Side-chain swaps in a minibinder against DsrE

The binder covers a largely nonpolar surface on the bacterial sulfur reduction protein DsrE. This surface takes in a helix face rich in valine and alanine, a loop carrying proline and phenylalanine, and a neighbouring strand, with charged residues around the rim.

Target sequence: MAGKFCVSITNSQKDPDKVTVGFVVANAALGSEKDTMVFLSTDGVWAAVPGEAEKLNVGEPFAPLKDLMDKFVAGGGKILVCNPCLRFRKINPEKLIPGAVAAGGAALVEFLADGTPCISY

The starting design has 68 residues and meets the target through two helices and the loop between them.

Starting sequence: SGLEERFFRTIVSNMRYDAKNPYQQRVVNALFEDLVEKFKENAGQSDEEAERMRQAFADFLRRFAAEN

The two are predicted to dock like this:
């Protein structure tokens, strides 16, 4: 029975280290066969906007952020994006990167309901 | 365990970690120490399990260096 894991990311443009490290850890959880969600909220939502991840690279030793995000999605990882946070920033929730879905709190609560471990960046 | 080993390997591969680079050694250790603290604070991990994980990651990095 596969366990679940959640990485909540609240920083991207304001602190690009945080979003990159968040996806490093999310990929590690996915690689250890956890059903893994990344939840992007507040400043973190910018990483899901097309073209923005490419501006947030932190450099060596880290892989490019877009590569980390693409690997995560290709591996079956889930990216959920706080819909109110998008609306506050006037970002169209239907114009996100492939693999990212704007979501309300119900989707997050459902994923966490079984006591899913969740860490924050 | 095999799952824990894959967890550690994914961290170092996503960082393009070079075991012979002292700067990268410091970066990966800082990343992992922060991760351990987050498990204690946000996922209910005990101090004993945190110390076990620190030791397991240190042992992994030594094995990784020997392989590369």
């Amino acid at each position: 029975m596969a366990g679940k894991f959640c990485v909540s990311i609240t920083n991207s443009q304001k602190d690009p280290d945080k979003v990159t490290v968040g996806f490093v850890v999310a990929n590690a959880a996915l690689g250890s066969e956890k059903d893994t969600m990344v939840f992007l909220s507040t400043d973190g939502v910018w990483a899901a906007v097309p073209g923005e991840a490419e501006k947030l690279n932190v450099g060596e030793p880290f892989a490019p952020l877009k590569d980390l995000m693409d690997k995560f999605v290709a591996g079956g990882g889930k990216i959920l994006v706080c819909n109110p946070c998008l609306r506050f920033r006037k970002i169209n929730p239907e114009k996100l990167i492939p693999g990212a879905v704007a979501a309300g709190g119900a989707a997050l609560v459902e994923f966490l309901a079984d006591g899913t471990p969740c860490i924050s960046y | 365990s095999g799952l824990e080993e894959r967890f550690f390997r994914t961290i170092v591969s996503n960082m393009r970690y070079d075991a012979k680079n002292p700067y990268q050694q410091r970066v990966v250790n800082a990343l992992f120490e922060d991760l351990v603290e987050k498990f204690k604070e946000n996922a209910g991990q005990s101090d004993e399990e945190a110390e076990r994980m620190r030791q397991a990651f240190a042992d992994f990095l030594r094995r990784f260096a020997a392989e590369n």

All structures and binding effects described here come from computation, and none has been measured. Each round makes one swap in the best design so far, called the incumbent, and the swap is carried forward only if it improves on that design.

Problem 1. Gln24, in the binder's second helix, rests against target Pro61. What happens with histidine in place of Gln24?

Solution. The modelled interaction gets much stronger, and His24 joins the incumbent. Histidine touches the same proline, so the contacts alone do not explain the gain. Its flat ring may fit better against the proline ring.

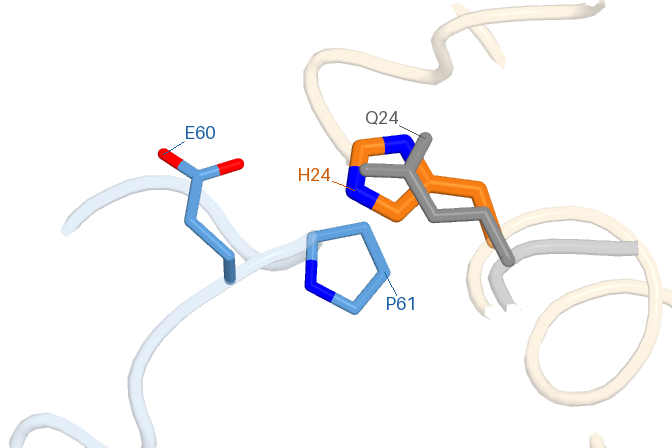
Histidine (orange) in place of binder Gln24 (gray), with target Glu60 and Pro61 in blue. Throughout, dashed lines are the polar contacts of just the one model drawn; only those that persist from model to model count as bonds in the text.

Problem 2. Ile11, in the binder's first helix, lies against target Ala28. How does glutamate in place of Ile11 fare?

Solution. The modelled interaction is far weaker, so isoleucine stays. Glutamate only grazes target Val24 and Ala28, probably giving up packing while bringing a charge to a nonpolar patch.

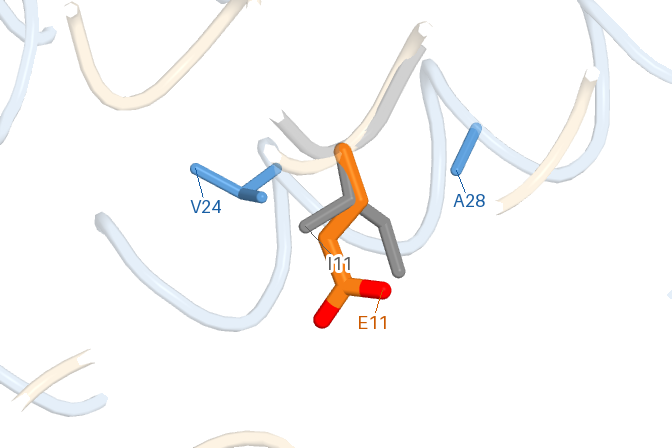
Glutamate in place of binder Ile11, with target Val24 and Ala28.

Problem 3. Binder Arg6, in the first helix, leans on target Glu33, forms a salt bridge with it, and hydrogen-bonds to the backbone of target Gly31. What does lysine in place of Arg6 do?

Solution. Little changes in the modelled interaction, and arginine remains. Lysine keeps only the salt bridge, which suggests that the other contacts add little.

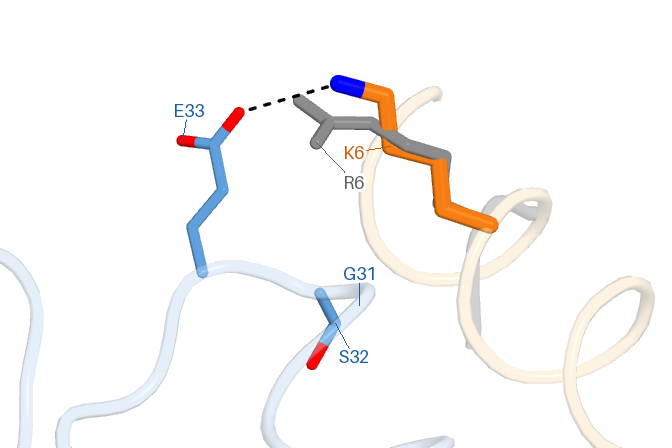
Lysine in place of binder Arg6, with target Gly31, Ser32 and Glu33.

Problem 4. Leu3, early in the binder's first helix, touches target Ser32 and Glu33. What follows from alanine in place of Leu3?

Solution. The modelled interaction holds about level, leaving the incumbent unchanged. Alanine reaches only Ser32. Leucine's bulk probably earns little against this polar rim.

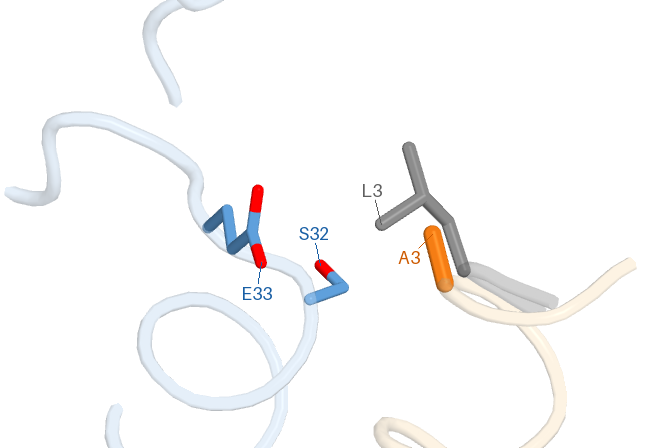
Alanine in place of binder Leu3, beside target Ser32 and Glu33.

Problem 5. Asn14, in the binder's first helix, contacts target Val24 and Leu68 and hydrogen-bonds to target Lys71. What about phenylalanine in place of Asn14?

Solution. The modelled interaction is about as strong as before, so the swap is dropped. Phenylalanine meets target Asn27, Leu68 and Lys71 and makes a backbone hydrogen bond with target Ala63, while binder Arg16 loses its salt bridge to target Asp67. Gains and losses may cancel.

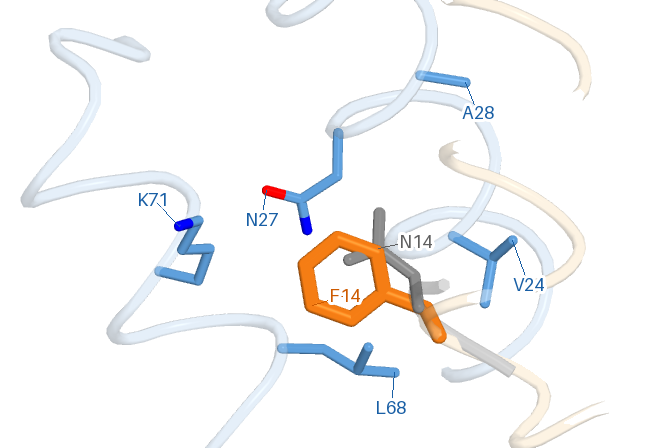
Phenylalanine in place of binder Asn14, with target Val24, Asn27, Leu68 and Lys71.

Problem 6. Binder His24 sits against target Pro61. How does valine in place of His24 compare?

Solution. Valine weakens the modelled interaction, and histidine stays. The proline contact survives and binder Ala43 reaches target Pro117, but binder Arg16 loses target Ala63 and Asp67. A short, branched side chain may be a poor substitute for the ring, and valine is generally less suited to helices.

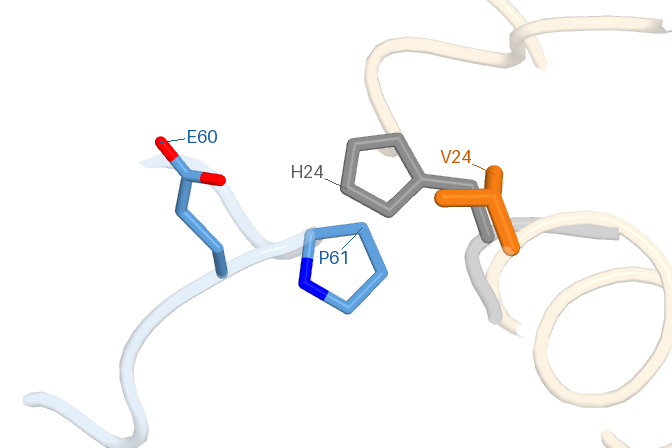
Valine in place of binder His24, near target Glu60 and Pro61.

Problem 7. Leu35, in the binder's second helix, presses against target Val25. What comes of aspartate in place of Leu35?

Solution. The modelled interaction gets much weaker, and leucine is retained. The variant cannot be placed reliably on the target, so its contacts are unknown. Burying a carboxylate against valine would likely be costly.

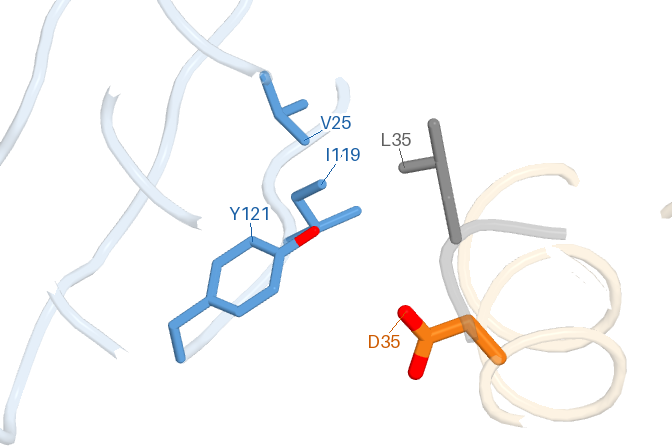
Aspartate in place of binder Leu35, overlaid on the incumbent's pose, with target Val25, Ile119 and Tyr121.

Problem 8. Arg16, in the binder's loop, touches target Ala63 and forms a salt bridge with target Asp67. What does isoleucine in place of Arg16 do?

Solution. There is no clear shift in the modelled interaction, so arginine stays. Isoleucine lies against target Pro61, Phe62 and Ala63, with a backbone hydrogen bond to Pro61, while binder Asn14 loses target Val24. New packing may offset the missing salt bridge.

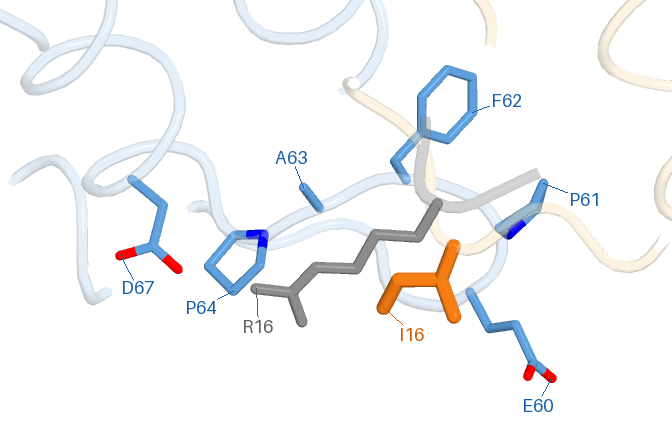
Isoleucine in place of binder Arg16, with target Pro61, Phe62, Ala63 and Asp67.

Problem 9. Binder Asn14 still contacts target Val24 and Leu68 and hydrogen-bonds to target Lys71. What happens with serine in place of Asn14?

Solution. The modelled interaction gets stronger, and Ser14 is carried forward. Serine keeps the Val24 contact and makes a backbone hydrogen bond with target Ala63. Phenylalanine makes that bond too without benefit, so it is not a sufficient explanation. Serine may let the backbones meet with less strain.

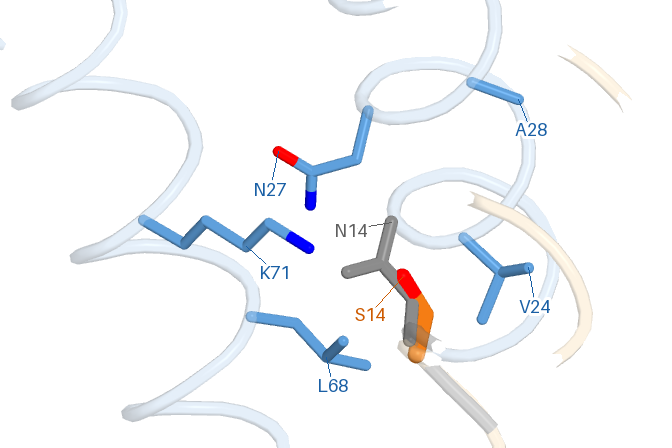
Serine in place of binder Asn14, with target Val24, Asn27, Leu68 and Lys71.

Problem 10. Phe7, in the binder's first helix, covers target Ala28, Ala29 and Ser32. How does methionine in place of Phe7 fare?

Solution. A weaker modelled interaction leaves phenylalanine in the incumbent. Methionine touches only Ala28, and binder Arg6 trades its packing against target Glu33 for a hydrogen bond to the backbone of target Gly31. A broad ring probably covers these small residues better than a thin chain.

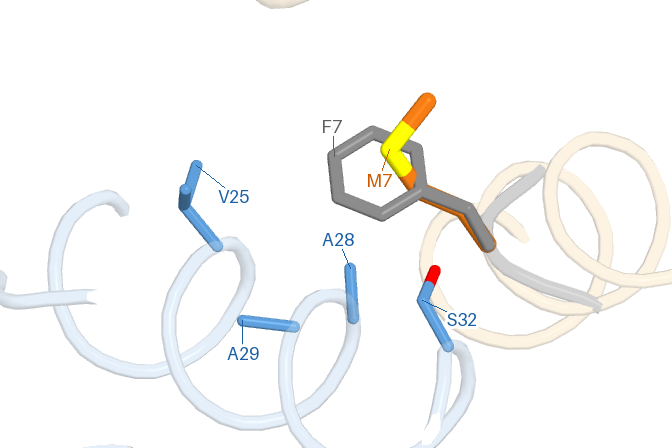
Methionine in place of binder Phe7, with target Ala28, Ala29 and Ser32.

Problem 11. Asn42, in the binder's second helix, touches target Ile119. What follows from glutamine in place of Asn42?

Solution. Glutamine strengthens the modelled interaction and enters the incumbent. It keeps the Ile119 contact and adds a hydrogen bond to the backbone of target Ser120. The extra methylene apparently brings the amide within reach of the strand.

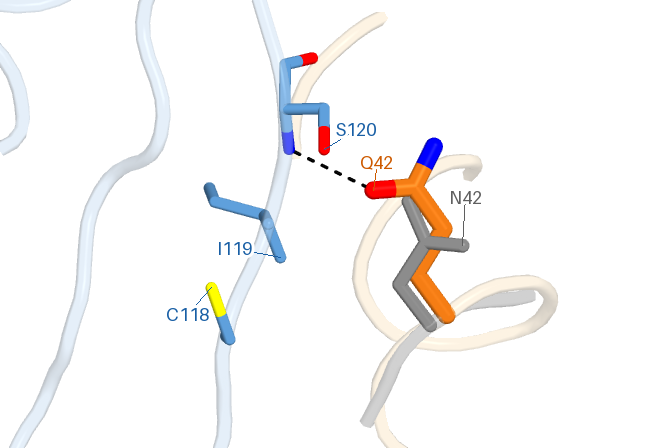
Glutamine in place of binder Asn42, beside target Cys118, Ile119 and Ser120.

Problem 12. Binder Leu35 rests on target Val25. What about phenylalanine in place of Leu35?

Solution. The modelled interaction stays much the same, and leucine remains. The ring contacts target Val25 and Ile119, while binder Leu31 gains target Val24 and binder Lys38 gains packing against target Ser120. Taken with the aspartate result, this suggests that nonpolar character matters more here than added size.

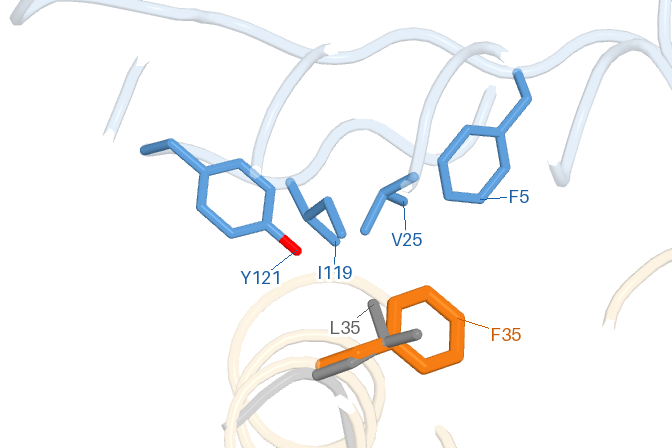
Phenylalanine in place of binder Leu35, with target Phe5, Val25, Ile119 and Tyr121.

Problem 13. Binder His24 now lies against target Glu60 and Pro61 and hydrogen-bonds to Glu60. What does glutamine in place of His24 do in this setting?

Solution. The modelled interaction gets weaker, so histidine is kept. Glutamine touches only Pro61. Histidine's advantage over both glutamine and valine may lie in combining a ring with hydrogen-bonding ability.

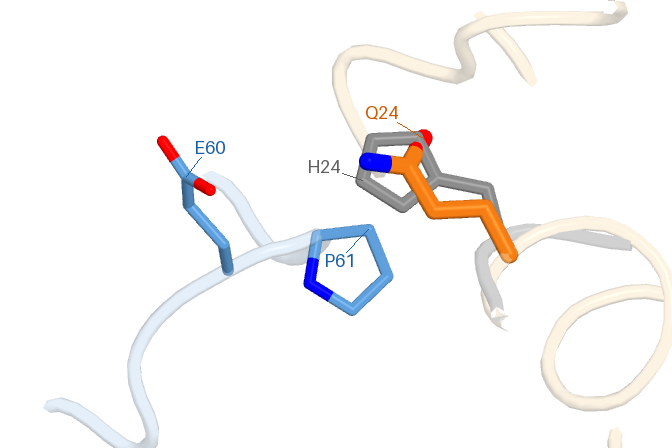
Glutamine in place of binder His24, near target Glu60 and Pro61.

Problem 14. Lys38, in the binder's second helix, runs along target Ile119 and Tyr121 and hydrogen-bonds to the backbone of target Ser120. How does glutamate in place of Lys38 compare?

Solution. The modelled interaction weakens sharply, and lysine stays. No dependable arrangement of the complex emerges. Glutamate is shorter, oppositely charged and unable to donate a hydrogen bond to a backbone carbonyl, any of which could contribute.

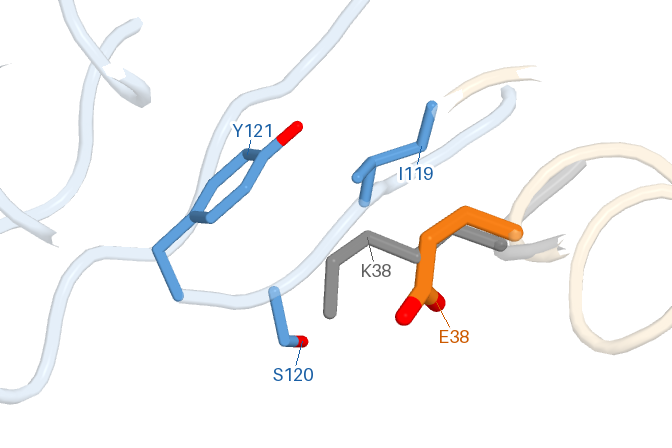
Glutamate in place of binder Lys38, with target Ile119, Ser120 and Tyr121.

Problem 15. Binder Arg16 still touches target Ala63 and pairs with target Asp67. What comes of histidine in place of Arg16?

Solution. The modelled interaction is essentially unchanged, and the incumbent stands. Histidine touches Ala63 and makes a backbone hydrogen bond with target Pro61. As with isoleucine, the salt bridge appears replaceable.

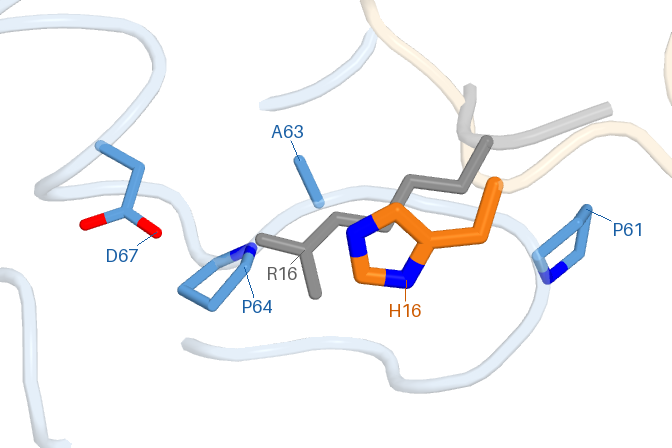
Histidine in place of binder Arg16, with target Pro61, Ala63, Pro64 and Asp67.

Problem 16. Phe39, in the binder's second helix, meets target Phe5. What happens with methionine in place of Phe39?

Solution. The modelled interaction grows stronger, and Met39 is adopted. Methionine keeps the Phe5 contact, and binder Ala43 now touches target Pro117. The flexible chain may allow this part of the helix to settle closer.

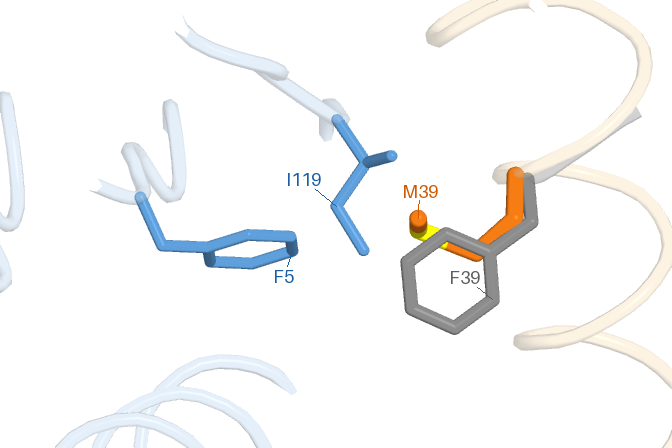
Methionine in place of binder Phe39, beside target Phe5 and Ile119.

Problem 17. Binder Gln42 touches target Ile119 and hydrogen-bonds to the backbone of target Ser120. How does glutamate in place of Gln42 fare?

Solution. The swap leaves the modelled interaction about even, so glutamine remains. Glutamate preserves both contacts and adds a hydrogen bond to Ser120. The two side chains are equally long, which suggests that reach matters more than charge.

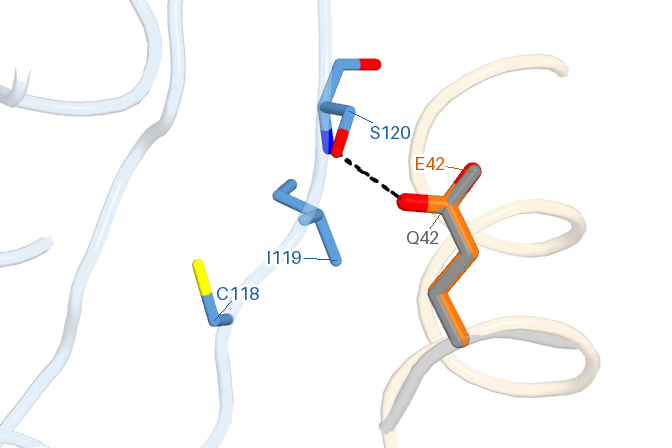
Glutamate in place of binder Gln42, with target Cys118, Ile119 and Ser120.

Problem 18. Lys40, in the binder's second helix, has no lasting contact with the target. What does arginine in place of Lys40 do?

Solution. The modelled interaction hardly moves, and lysine stays. Arginine also finds no consistent partner, probably because this position lies outside the interface.

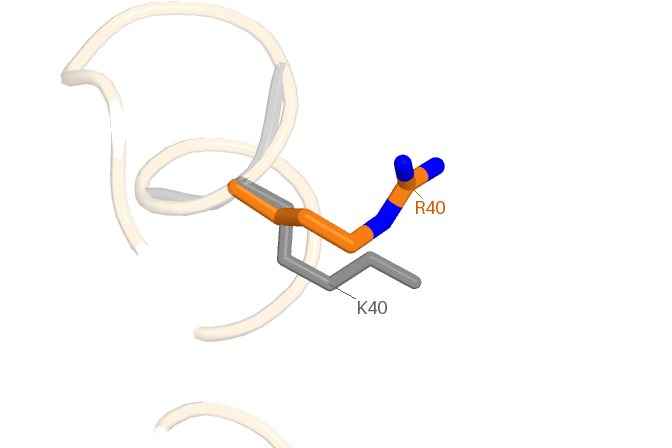
Arginine in place of binder Lys40, with no target residue near enough to draw.

The best design overall has serine in place of Asn14, histidine in place of Gln24, methionine in place of Phe39 and glutamine in place of Asn42. Its modelled interaction is much stronger than that of the starting design, and its interface is predicted with confidence.

Final sequence: SGLEERFFRTIVSSMRYDAKNPYHQRVVNALFEDLVEKMKEQAGQSDEEAERMRQAFADFLRRFAAEN

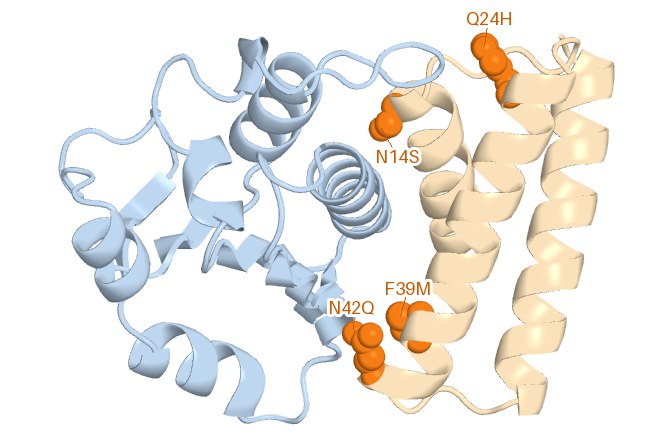
The whole final complex, with the target pale blue, the binder pale orange and the side chains that differ from the start as orange spheres.

Against the target's nonpolar helix face, the predictions favor hydrophobic side chains: an aromatic ring at binder position 7, isoleucine at 11, and leucine or phenylalanine at 35. Around the target loop from Glu60 to Ala63, they favor histidine at binder position 24 and serine at 14. Along the target's strands, they favor lysine at binder position 38 and glutamine or glutamate at 42, both reaching the backbone of target Ser120, with methionine at 39 against target Phe5.

Binder Thr10, Met15, Val27, Leu31 and Ala43 also line the interface, but their preferences are untested. Binder positions 3, 6, 16 and 40 tolerate the swaps tried without benefit. The largest predicted losses come from acidic side chains at binder positions 11, 35 and 38, so these are the main things to avoid, followed by giving up the rings at 7 and 24.